# Designing a minibinder against pyrophosphatase PpaX

The target is pyrophosphatase PpaX from Alphaproteobacteria.

Target sequence: MLLNFIYIKNMKNDLNIKALTFDTGGTILDWHSGFKEGFKKIRDKNNLNFSTPEYANLMRKKSLEKVTNQNNNNLINFDKAHQIAVEEIIIEKKLNVTEEEKYFLYYITPTKLKVWPDFLNPFQLLKKKYFCVSFTLLSNRLVYTNSKANNIAWDLVLSCETLEAYKPNIEAYKKTANLLQFKPEECLMIACHSFDLNAAQKAGYKTAFVKRDKEWGKNTLINVDGKYDFVVNNFSELQKILDN

Starting binder: EIEKKTGLYSVYFLDKNGKILDTKTATVTIYRSGRRVLVIITFEDGSVLVHLITVPSPDADVDYLLIDVNN

Computed backbone of the complex, before any changes:
């Protein structure tokens, strides 16, 4: 595609940000590597032959769809979504695993995620100036366990499980701003996913897209075709912009 | 007389139909003399774009500028 125009918009009047709300899975937590390691342990123990990157991505795709596409009746948390996703994979792929191994994949494996290396140092600097909130699809168990294991000290954790409204439902974003007692435009939604930032923008949030070209493994193309307030390659860039 | 303005801008890269190809955040310095506007866009990686454009009037709002890269 050929570049024909550059449109520039001054953001000076949009810098009344008081709270940073952080998406976690993908944005901060490397779920791909964590799920890949969980499947690798099962594959190696049982002398099986399958692609661990493929199965990691399938587990993520299936579980994420279940929490983002659910209606407001009989909500399920991400722990249940992981269980259903793993059960579907086992059936579809005819995977020979024990009940203990199934439990390890859906319940233990998602507690073993690592932060991206660019997150913690900029996060500590941002906490000096902003109220820093986890606004997450993860269950309370998953966000707490992964945050403690990675030394992430949130000012507040707001799981969609607690909110009883799941992204990208606009109600989740409205409830979050309401609980923080900030106007939506005083909140910055920080994520690596267009579905999250688009919903946040509809709710009146400021938006920051953090590119994560390795979220789905290697060679993932990131196309940022949304009108977000900030687009950065990592948290160091975001921190420099927000502190200027 | 030359007026100078520096600020944080959202930068949208567009095709011929106005479709967004990419979005970046940058520091923009604008020098203005009458209808002539020099736009200096500095990205976080240190890369720089420089454009001299003519705006519709001497008081056009430089907070929102469309730049034709093929002129």
């Amino acid at each position: 595609m050929l570049l024909n125009f550059i449109y520039i918009k001054n953001m000076k009047n949009d810098l009344n940000i008081k709270a940073l709300t952080f998406d976690t899975g993908g944005t901060i937590l490397d779920w791909h590597s964590g799920f890949k390691e969980g499947f690798k342990k099962i594959r190696d123990k049982n002398n099986l032959n399958f692609s661990t990157p493929e199965y990691a991505n399938l587990m993520r795709k299936k579980s994420l769809e279940k929490v983002t596409n659910q209606n407001n009746n009989n909500l399920i948390n991400f722990d249940k979504a992981h269980q259903i996703a793993v059960e579907e994979i086992i059936i579809e792929k005819k995977l020979n695993v024990t009940e203990e191994e199934k439990y390890f994949l859906y319940y233990i494996t998602p507690t073993k995620l690592k932060v991206w290396p660019d997150f913690l140092n900029p996060f500590q600097l941002l906490k000096k100036k902003y109220f820093c909130v986890s606004f997450t699809l993860l269950s309370n168990r998953l966000v707490y366990t992964n945050s403690k294991a990675n030394n992430i000290a949130w000012d507040l954790v707001l799981s969609c499980e607690t909110l009883e409204a799941y992204k990208p439902n606009i109600e989740a974003y409205k409830k979050t701003a309401n609980l923080l007692q900030f106007k939506p435009e005083e909140c910055l939604m920080i994520a690596c996913h267009s579905f999250d930032l688009n919903a946040a923008q509809k709710a009146g949030y400021k938006t920051a897209f953090v590119k994560r070209d390795k979220e789905w493994g290697k060679n993932t193309l990131i196309n940022v075709d949304g009108k977000y307030d900030f687009v950065v390659n990592n948290f160091s860039e975001l921190q420099k912009i927000l502190d200027n | 007389e030359i007026e100078k303005k520096t600020g944080l801008y959202s930068v949208y890269f567009l095709d011929k139909n106005g479709k967004i190809l990419d979005t970046k955040t940058a520091t923009v310095t604008i020098y203005r003399s009458g209808r002539r506007v020099l736009v200096i866009i500095t990205f976080e990686d240190g890369s720089v774009l420089v454009h001299l454009i003519t705006v519709p009037s001497p008081d056009a709002d430089v907070d929102y500028l469309l730049i034709d890269v093929n002129n």

Every structure here, and every verdict on whether a mutation strengthens, weakens or maintains binding, is computed rather than measured.

## The binder's first strand and the loops

Q: Round 1 applies Y9K/S10W/V11F to the starting binder. Tyr9 lies against target Ile8, Lys9 and Asn10, and Val11 against target Ile8. Ser10 pairs its backbone with target Lys9, touches Met11 and hydrogen-bonds to the Asp229 backbone. What happens?

A: Computed binding drops sharply, so the starting binder remains the template, meaning the best design so far. The variant cannot be placed reliably on the target. Larger side chains may crowd the strand, but no single mutation can be blamed.

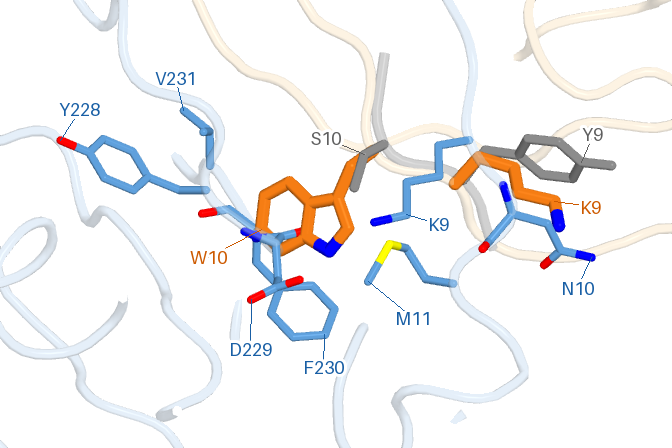
S10W and Y9K are overlaid on the earlier pose, with old side chains gray, new ones orange and target residues, including Lys9, Met11 and Asp229, blue. In every panel, a dashed line is a polar contact in that particular model; the text counts only contacts that most of the models share.

Q: Round 2 makes K16N in a loop. Lys16 touches target Asn4 and hydrogen-bonds to it through its own backbone. How does asparagine compare?

A: It is predicted to be neutral and is not kept. Asn16 makes the same contacts, which suggests that they do not depend on lysine's length or charge.

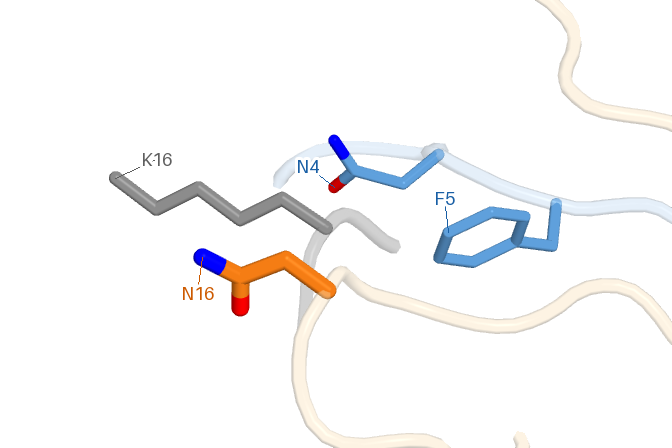
K16N is shown beside target Asn4 and Phe5.

Q: In round 3, E44Q removes the charge from a loop glutamate that rests against target Glu237. What is the effect?

A: Computed binding is about the same, and the template keeps Glu44. Gln44 still touches target Glu237, so any repulsion between the acids probably costs little.

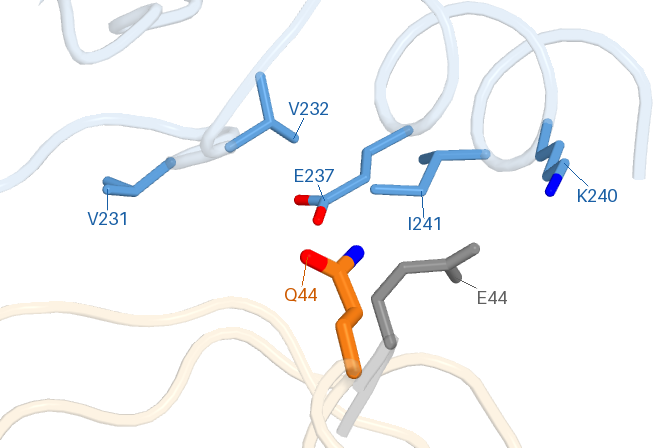
E44Q is shown with target Glu237, Lys240 and Ile241.

## The strands flanking the target's N-terminal segment

Q: Round 4 tries V11G/Y12F/D63E. Val11 touches target Ile8, while Tyr12 pairs its backbone with target Tyr7 and contacts both Tyr7 and Lys227. Asp63 hydrogen-bonds with target Asn10. How does the variant fare?

A: It is predicted to bind far more weakly and is dropped. There is no dependable model of the complex. Glycine removes a packing side chain and tends to loosen strands, though the other mutations may also contribute.

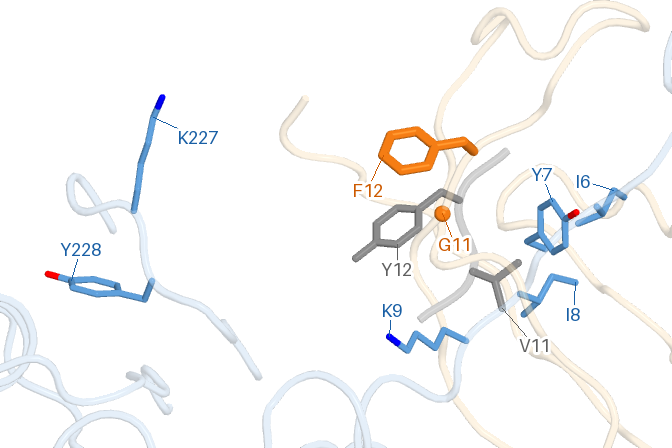
Y12F and V11G appear with target Tyr7, Ile8 and Lys227.

Q: Round 5 combines L8M/S10D/I67K. Leu8 pairs its backbone with target Met11 and touches Ile241. Ser10 contacts target Lys9, Met11 and Asp229, and Ile67, in the fifth strand, pairs with and leans on target Ile6. What follows?

A: The set is predicted to destabilize the complex severely, and the template stands. No trustworthy binding mode emerges. Plausibly, Asp10 is repelled by target Asp229 or Lys67 suits nonpolar Ile6 poorly, but the effects cannot be separated.

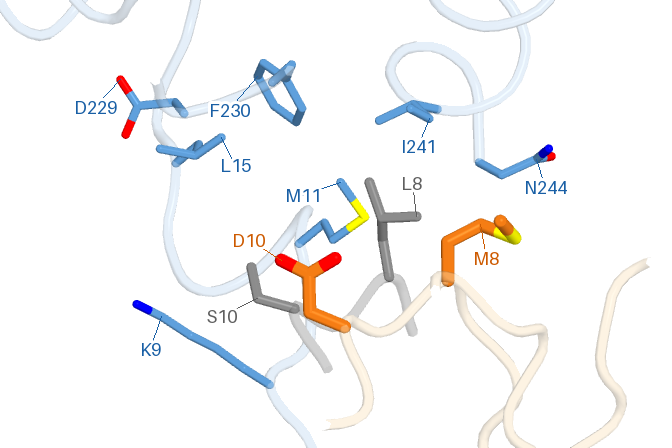
S10D and L8M appear with target Met11, Asp229 and Ile241.

Q: Round 6 brings Y9I/L66P/N70D. Tyr9 lies along target Ile8 to Asn10, Leu66 rests on target Phe5 and Tyr7, and Asn70 grazes target Leu3 and Asn4. What is the result?

A: Computed binding goes far down, and the mutations are discarded. The bound arrangement is uncertain. Proline is a reasonable suspect, since it lacks a backbone NH and distorts strands, but it is not tested alone.

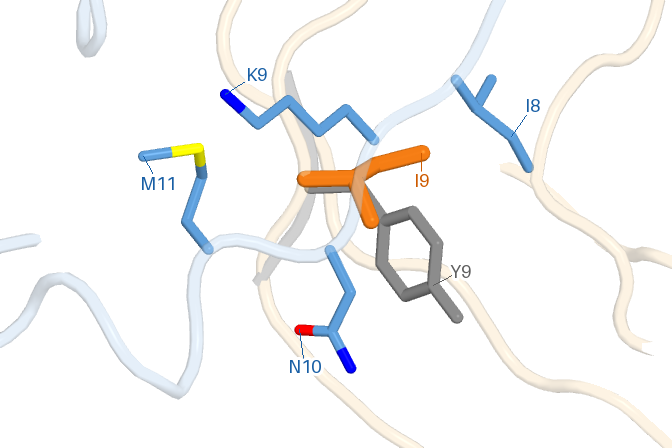
Y9I is overlaid on the earlier pose beside target Ile8 to Met11.

Q: Round 7 makes S10A. Serine pairs its backbone with target Lys9, touches Met11 and offers its hydroxyl to the Asp229 backbone. What does removing the hydroxyl do?

A: The variant is predicted to bind more tightly and becomes the template. Ala10 keeps the backbone pairing and the Met11 contact, and binder Leu8 gains contact with target Glu237. The lost hydrogen bond may not have repaid the cost of taking serine's hydroxyl out of water.

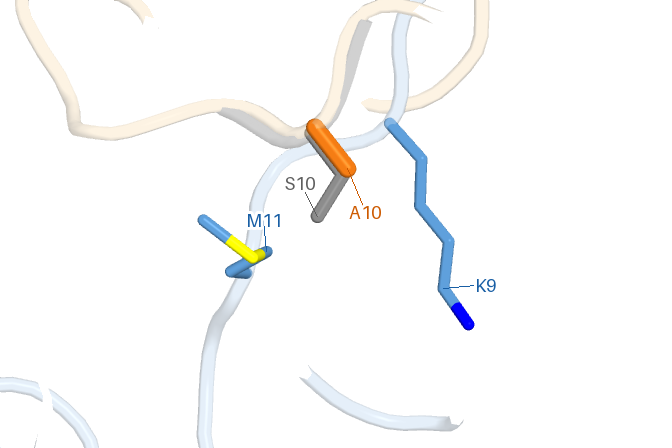
S10A is shown near target Lys9 and Met11, with the old binder overlaid on the new pose.

Q: Round 8 tries A10Q, lengthening the side chain where Ala10 pairs with target Lys9 and touches Met11. How does binding respond?

A: Computed binding holds steady, so Ala10 stays. Gln10 retains those contacts, reaches target Phe230 and Val231, and hydrogen-bonds to the backbones of Tyr228 and Val231. A longer side chain therefore fits, but the cost of burying and ordering it may cancel the gain.

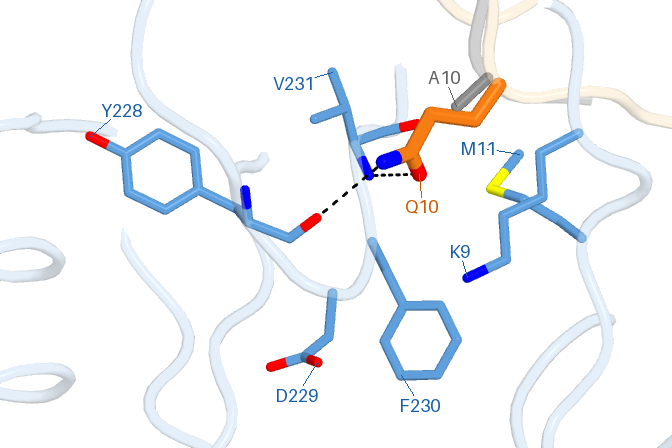
A10Q is shown with target Met11, Tyr228, Phe230 and Val231.

Q: Round 9 makes L66F, where leucine lies against the rings of target Phe5 and Tyr7. What does another ring do?

A: The mutation is predicted to be neutral and is not carried forward. Phe66 meets the same partners, which leucine apparently covers just as well.

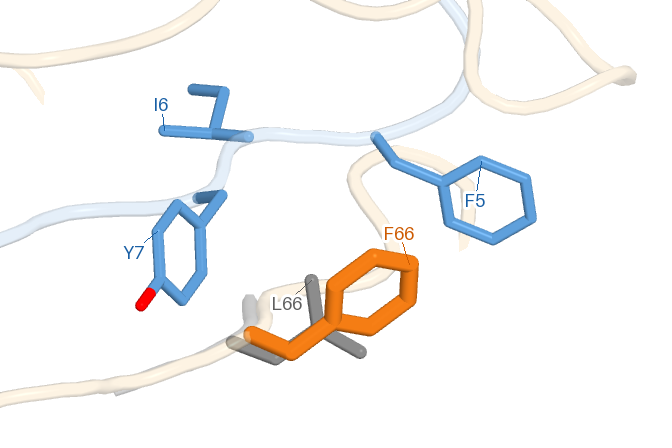
L66F is shown beside target Phe5, Ile6 and Tyr7.

## The second strand and its neighbors

Q: Round 10 introduces D22T in the binder's second strand. Asp22 touches target Asn223 and hydrogen-bonds to the Val224 backbone. How does threonine fare?

A: The variant is predicted to bind more weakly, and Asp22 stays. Thr22 only brushes those residues, although binder Tyr12 picks up contact with target Lys227. Losing the hydrogen bond to this target loop is the likely cost.

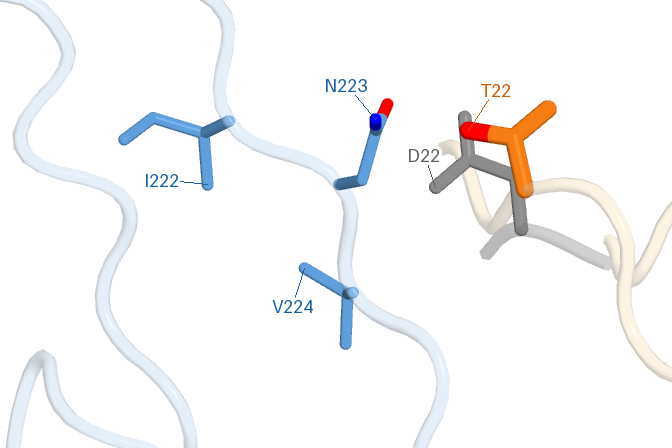
D22T appears with target Ile222, Asn223 and Val224.

Q: Round 11 tests Y9D/A10M/D15T. Tyr9 contacts target Ile8 to Asn10, and Ala10 contacts target Lys9 and Met11. Asp15 skims target Met1, Leu2, Asn4 and Phe5. What happens?

A: The combination is predicted to be strongly deleterious and is set aside. Without a credible bound structure the cause stays open, though trading the ring at binder position 9 for a short acid may sacrifice useful packing.

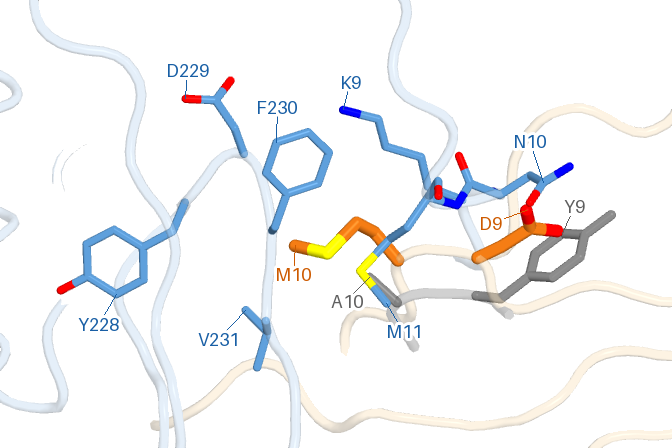
A10M and Y9D are overlaid on the earlier pose near target Lys9, Asn10, Met11 and Val231.

Q: In round 12, L21K puts a charge where the template's leucine touches target Met1. What is the outcome?

A: Computed binding goes up, and Lys21 joins Ala10 in the template. The lysine lies against target Leu3, while binder Val69 loses its contact with that residue. These shifts do not clearly explain the gain; perhaps lysine suits a partly exposed site, packing with its carbon chain and leaving its charge in water.

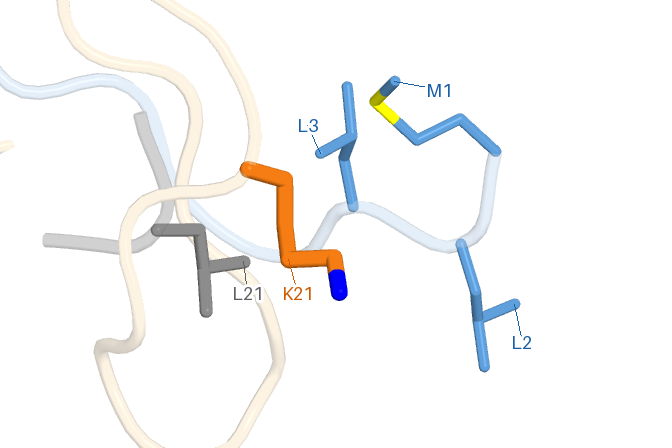
L21K is shown with target Met1, Leu2 and Leu3.

Q: Round 13 makes T23V, exchanging a hydroxyl for a methyl group. Thr23 touches target Val224, and its backbone hydrogen-bonds to target Lys211. How does the exchange play out?

A: It is predicted to destabilize the complex greatly, so the template is unchanged. Val23 touches target Val231 but loses both earlier contacts. The loss of a backbone bond suggests that the strand sits differently in this model.

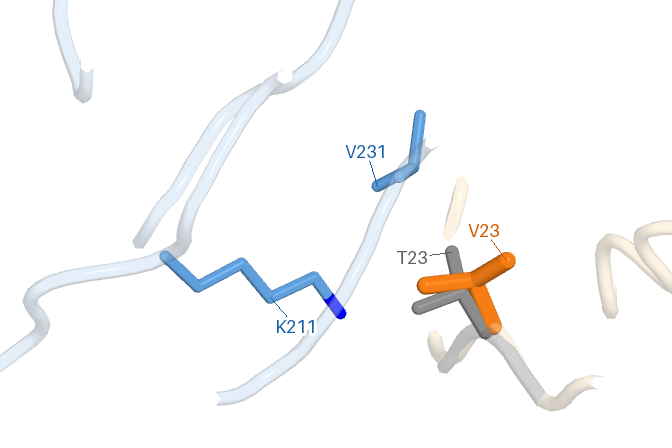
T23V appears with target Lys211 and Val231, with the old binder overlaid on the new pose.

## Around target Tyr7 to Lys12

Q: Round 14 tests D63E alone. In the template, Asp63 pairs its backbone with target Asn10, makes a further hydrogen bond to it and forms a salt bridge with target Lys12. What does a longer acid do?

A: The variant is predicted to bind much more weakly, and Asp63 is retained. Glu63 keeps the Asn10 contacts but loses the salt bridge, probably because the extra methylene misplaces the charge. This may also have contributed in round 4.

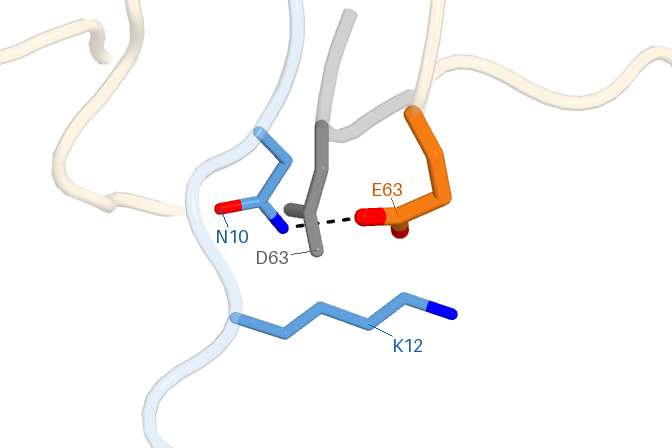
D63E is shown with target Asn10 and Lys12.

Q: Round 15 makes L8I. Leu8 pairs its backbone with target Met11 and nestles against Met11 and Ile241. How does its isomer compare?

A: Computed binding falls steeply, and the template keeps Leu8. Ile8 preserves the backbone pairing but loses the packing against both residues, and binder Ile20 parts from target Asp225. Branching closer to the backbone seems to leave this nonpolar patch poorly filled.

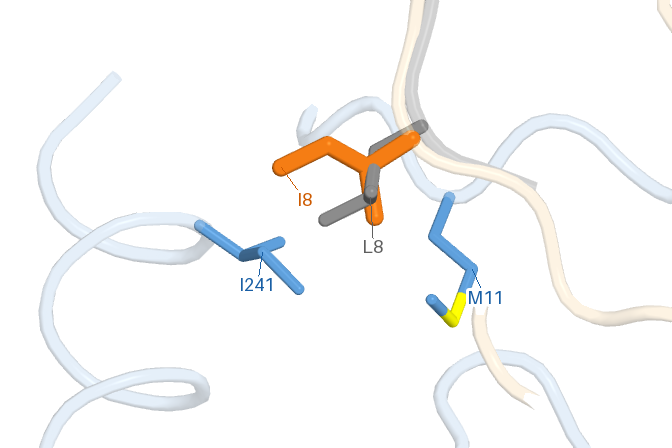
L8I is shown with target Met11 and Ile241.

Q: Round 16 combines Y9F/T23V/Y64E. Tyr9 lies along target Ile8 to Asn10, Thr23 contacts target Lys211 and Val224, and Tyr64 rests on target Tyr7 and Lys9. What is the net effect?

A: The set is predicted to be beneficial, and all three mutations enter the template. Phe9 keeps tyrosine's contacts. Glu64 touches and hydrogen-bonds to target Tyr7 but no longer rests on Lys9, and binder Ile20 loses target Asp225. Val23 now keeps the backbone bond to target Lys211 while touching both Val224 and Val231. Given round 13, valine's effect appears to depend on the accompanying mutations, and none of the three can take the credit alone.

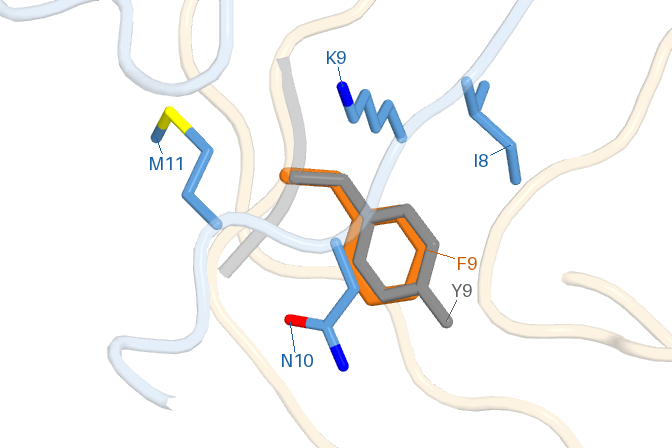
Y9F is shown beside target Ile8, Lys9, Asn10 and Met11.

## The whole interface

The best design comes from round 16. It carries Y9F/S10A/L21K/T23V/Y64E and is predicted to bind far more tightly than the starting binder, with a confidently modelled interface.

Final sequence: EIEKKTGLFAVYFLDKNGKIKDVKTATVTIYRSGRRVLVIITFEDGSVLVHLITVPSPDADVDELLIDVNN

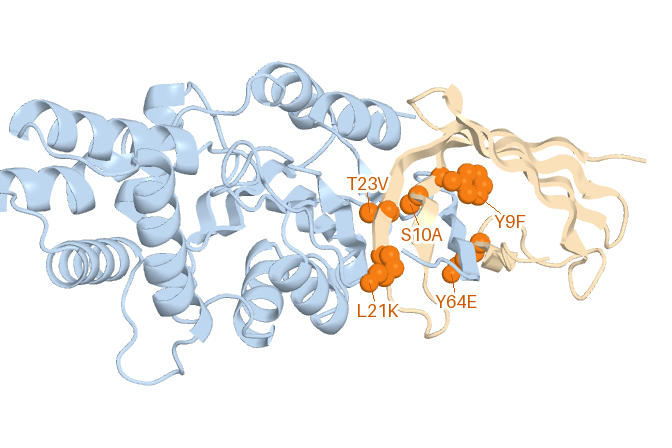
The final complex shows the target in pale blue and the binder in pale orange, with side chains that differ from the start as orange spheres.

The predictions favor a binder whose first and fifth strands, with their adjoining loops, pair along both sides of target Asn4 to Met11. Nonpolar side chains at binder positions 11, 13, 14, 65, 66 and 69 cover this largely hydrophobic segment.

The clearest preferences are for leucine at binder position 8, against target Met11 and Ile241, aspartate at 63, within reach of target Lys12, and aspartate at 22, bonded to the target's Val224 backbone. Alanine is favored over serine at 10, with glutamine doing about as well, and lysine over leucine at 21. Phe9, Val23 and Glu64 are supported only as a group. Positions 16, 44 and 66 tolerate the substitutions tried.

The predictions argue against isoleucine at 8, glutamate at 63, threonine at 22 and valine at 23 on its own, modest as those changes look. More tentatively, since the evidence comes from combined mutations, they favor keeping an aromatic ring at 9 and avoiding glycine or proline in the paired strands and charges at 10 or 67.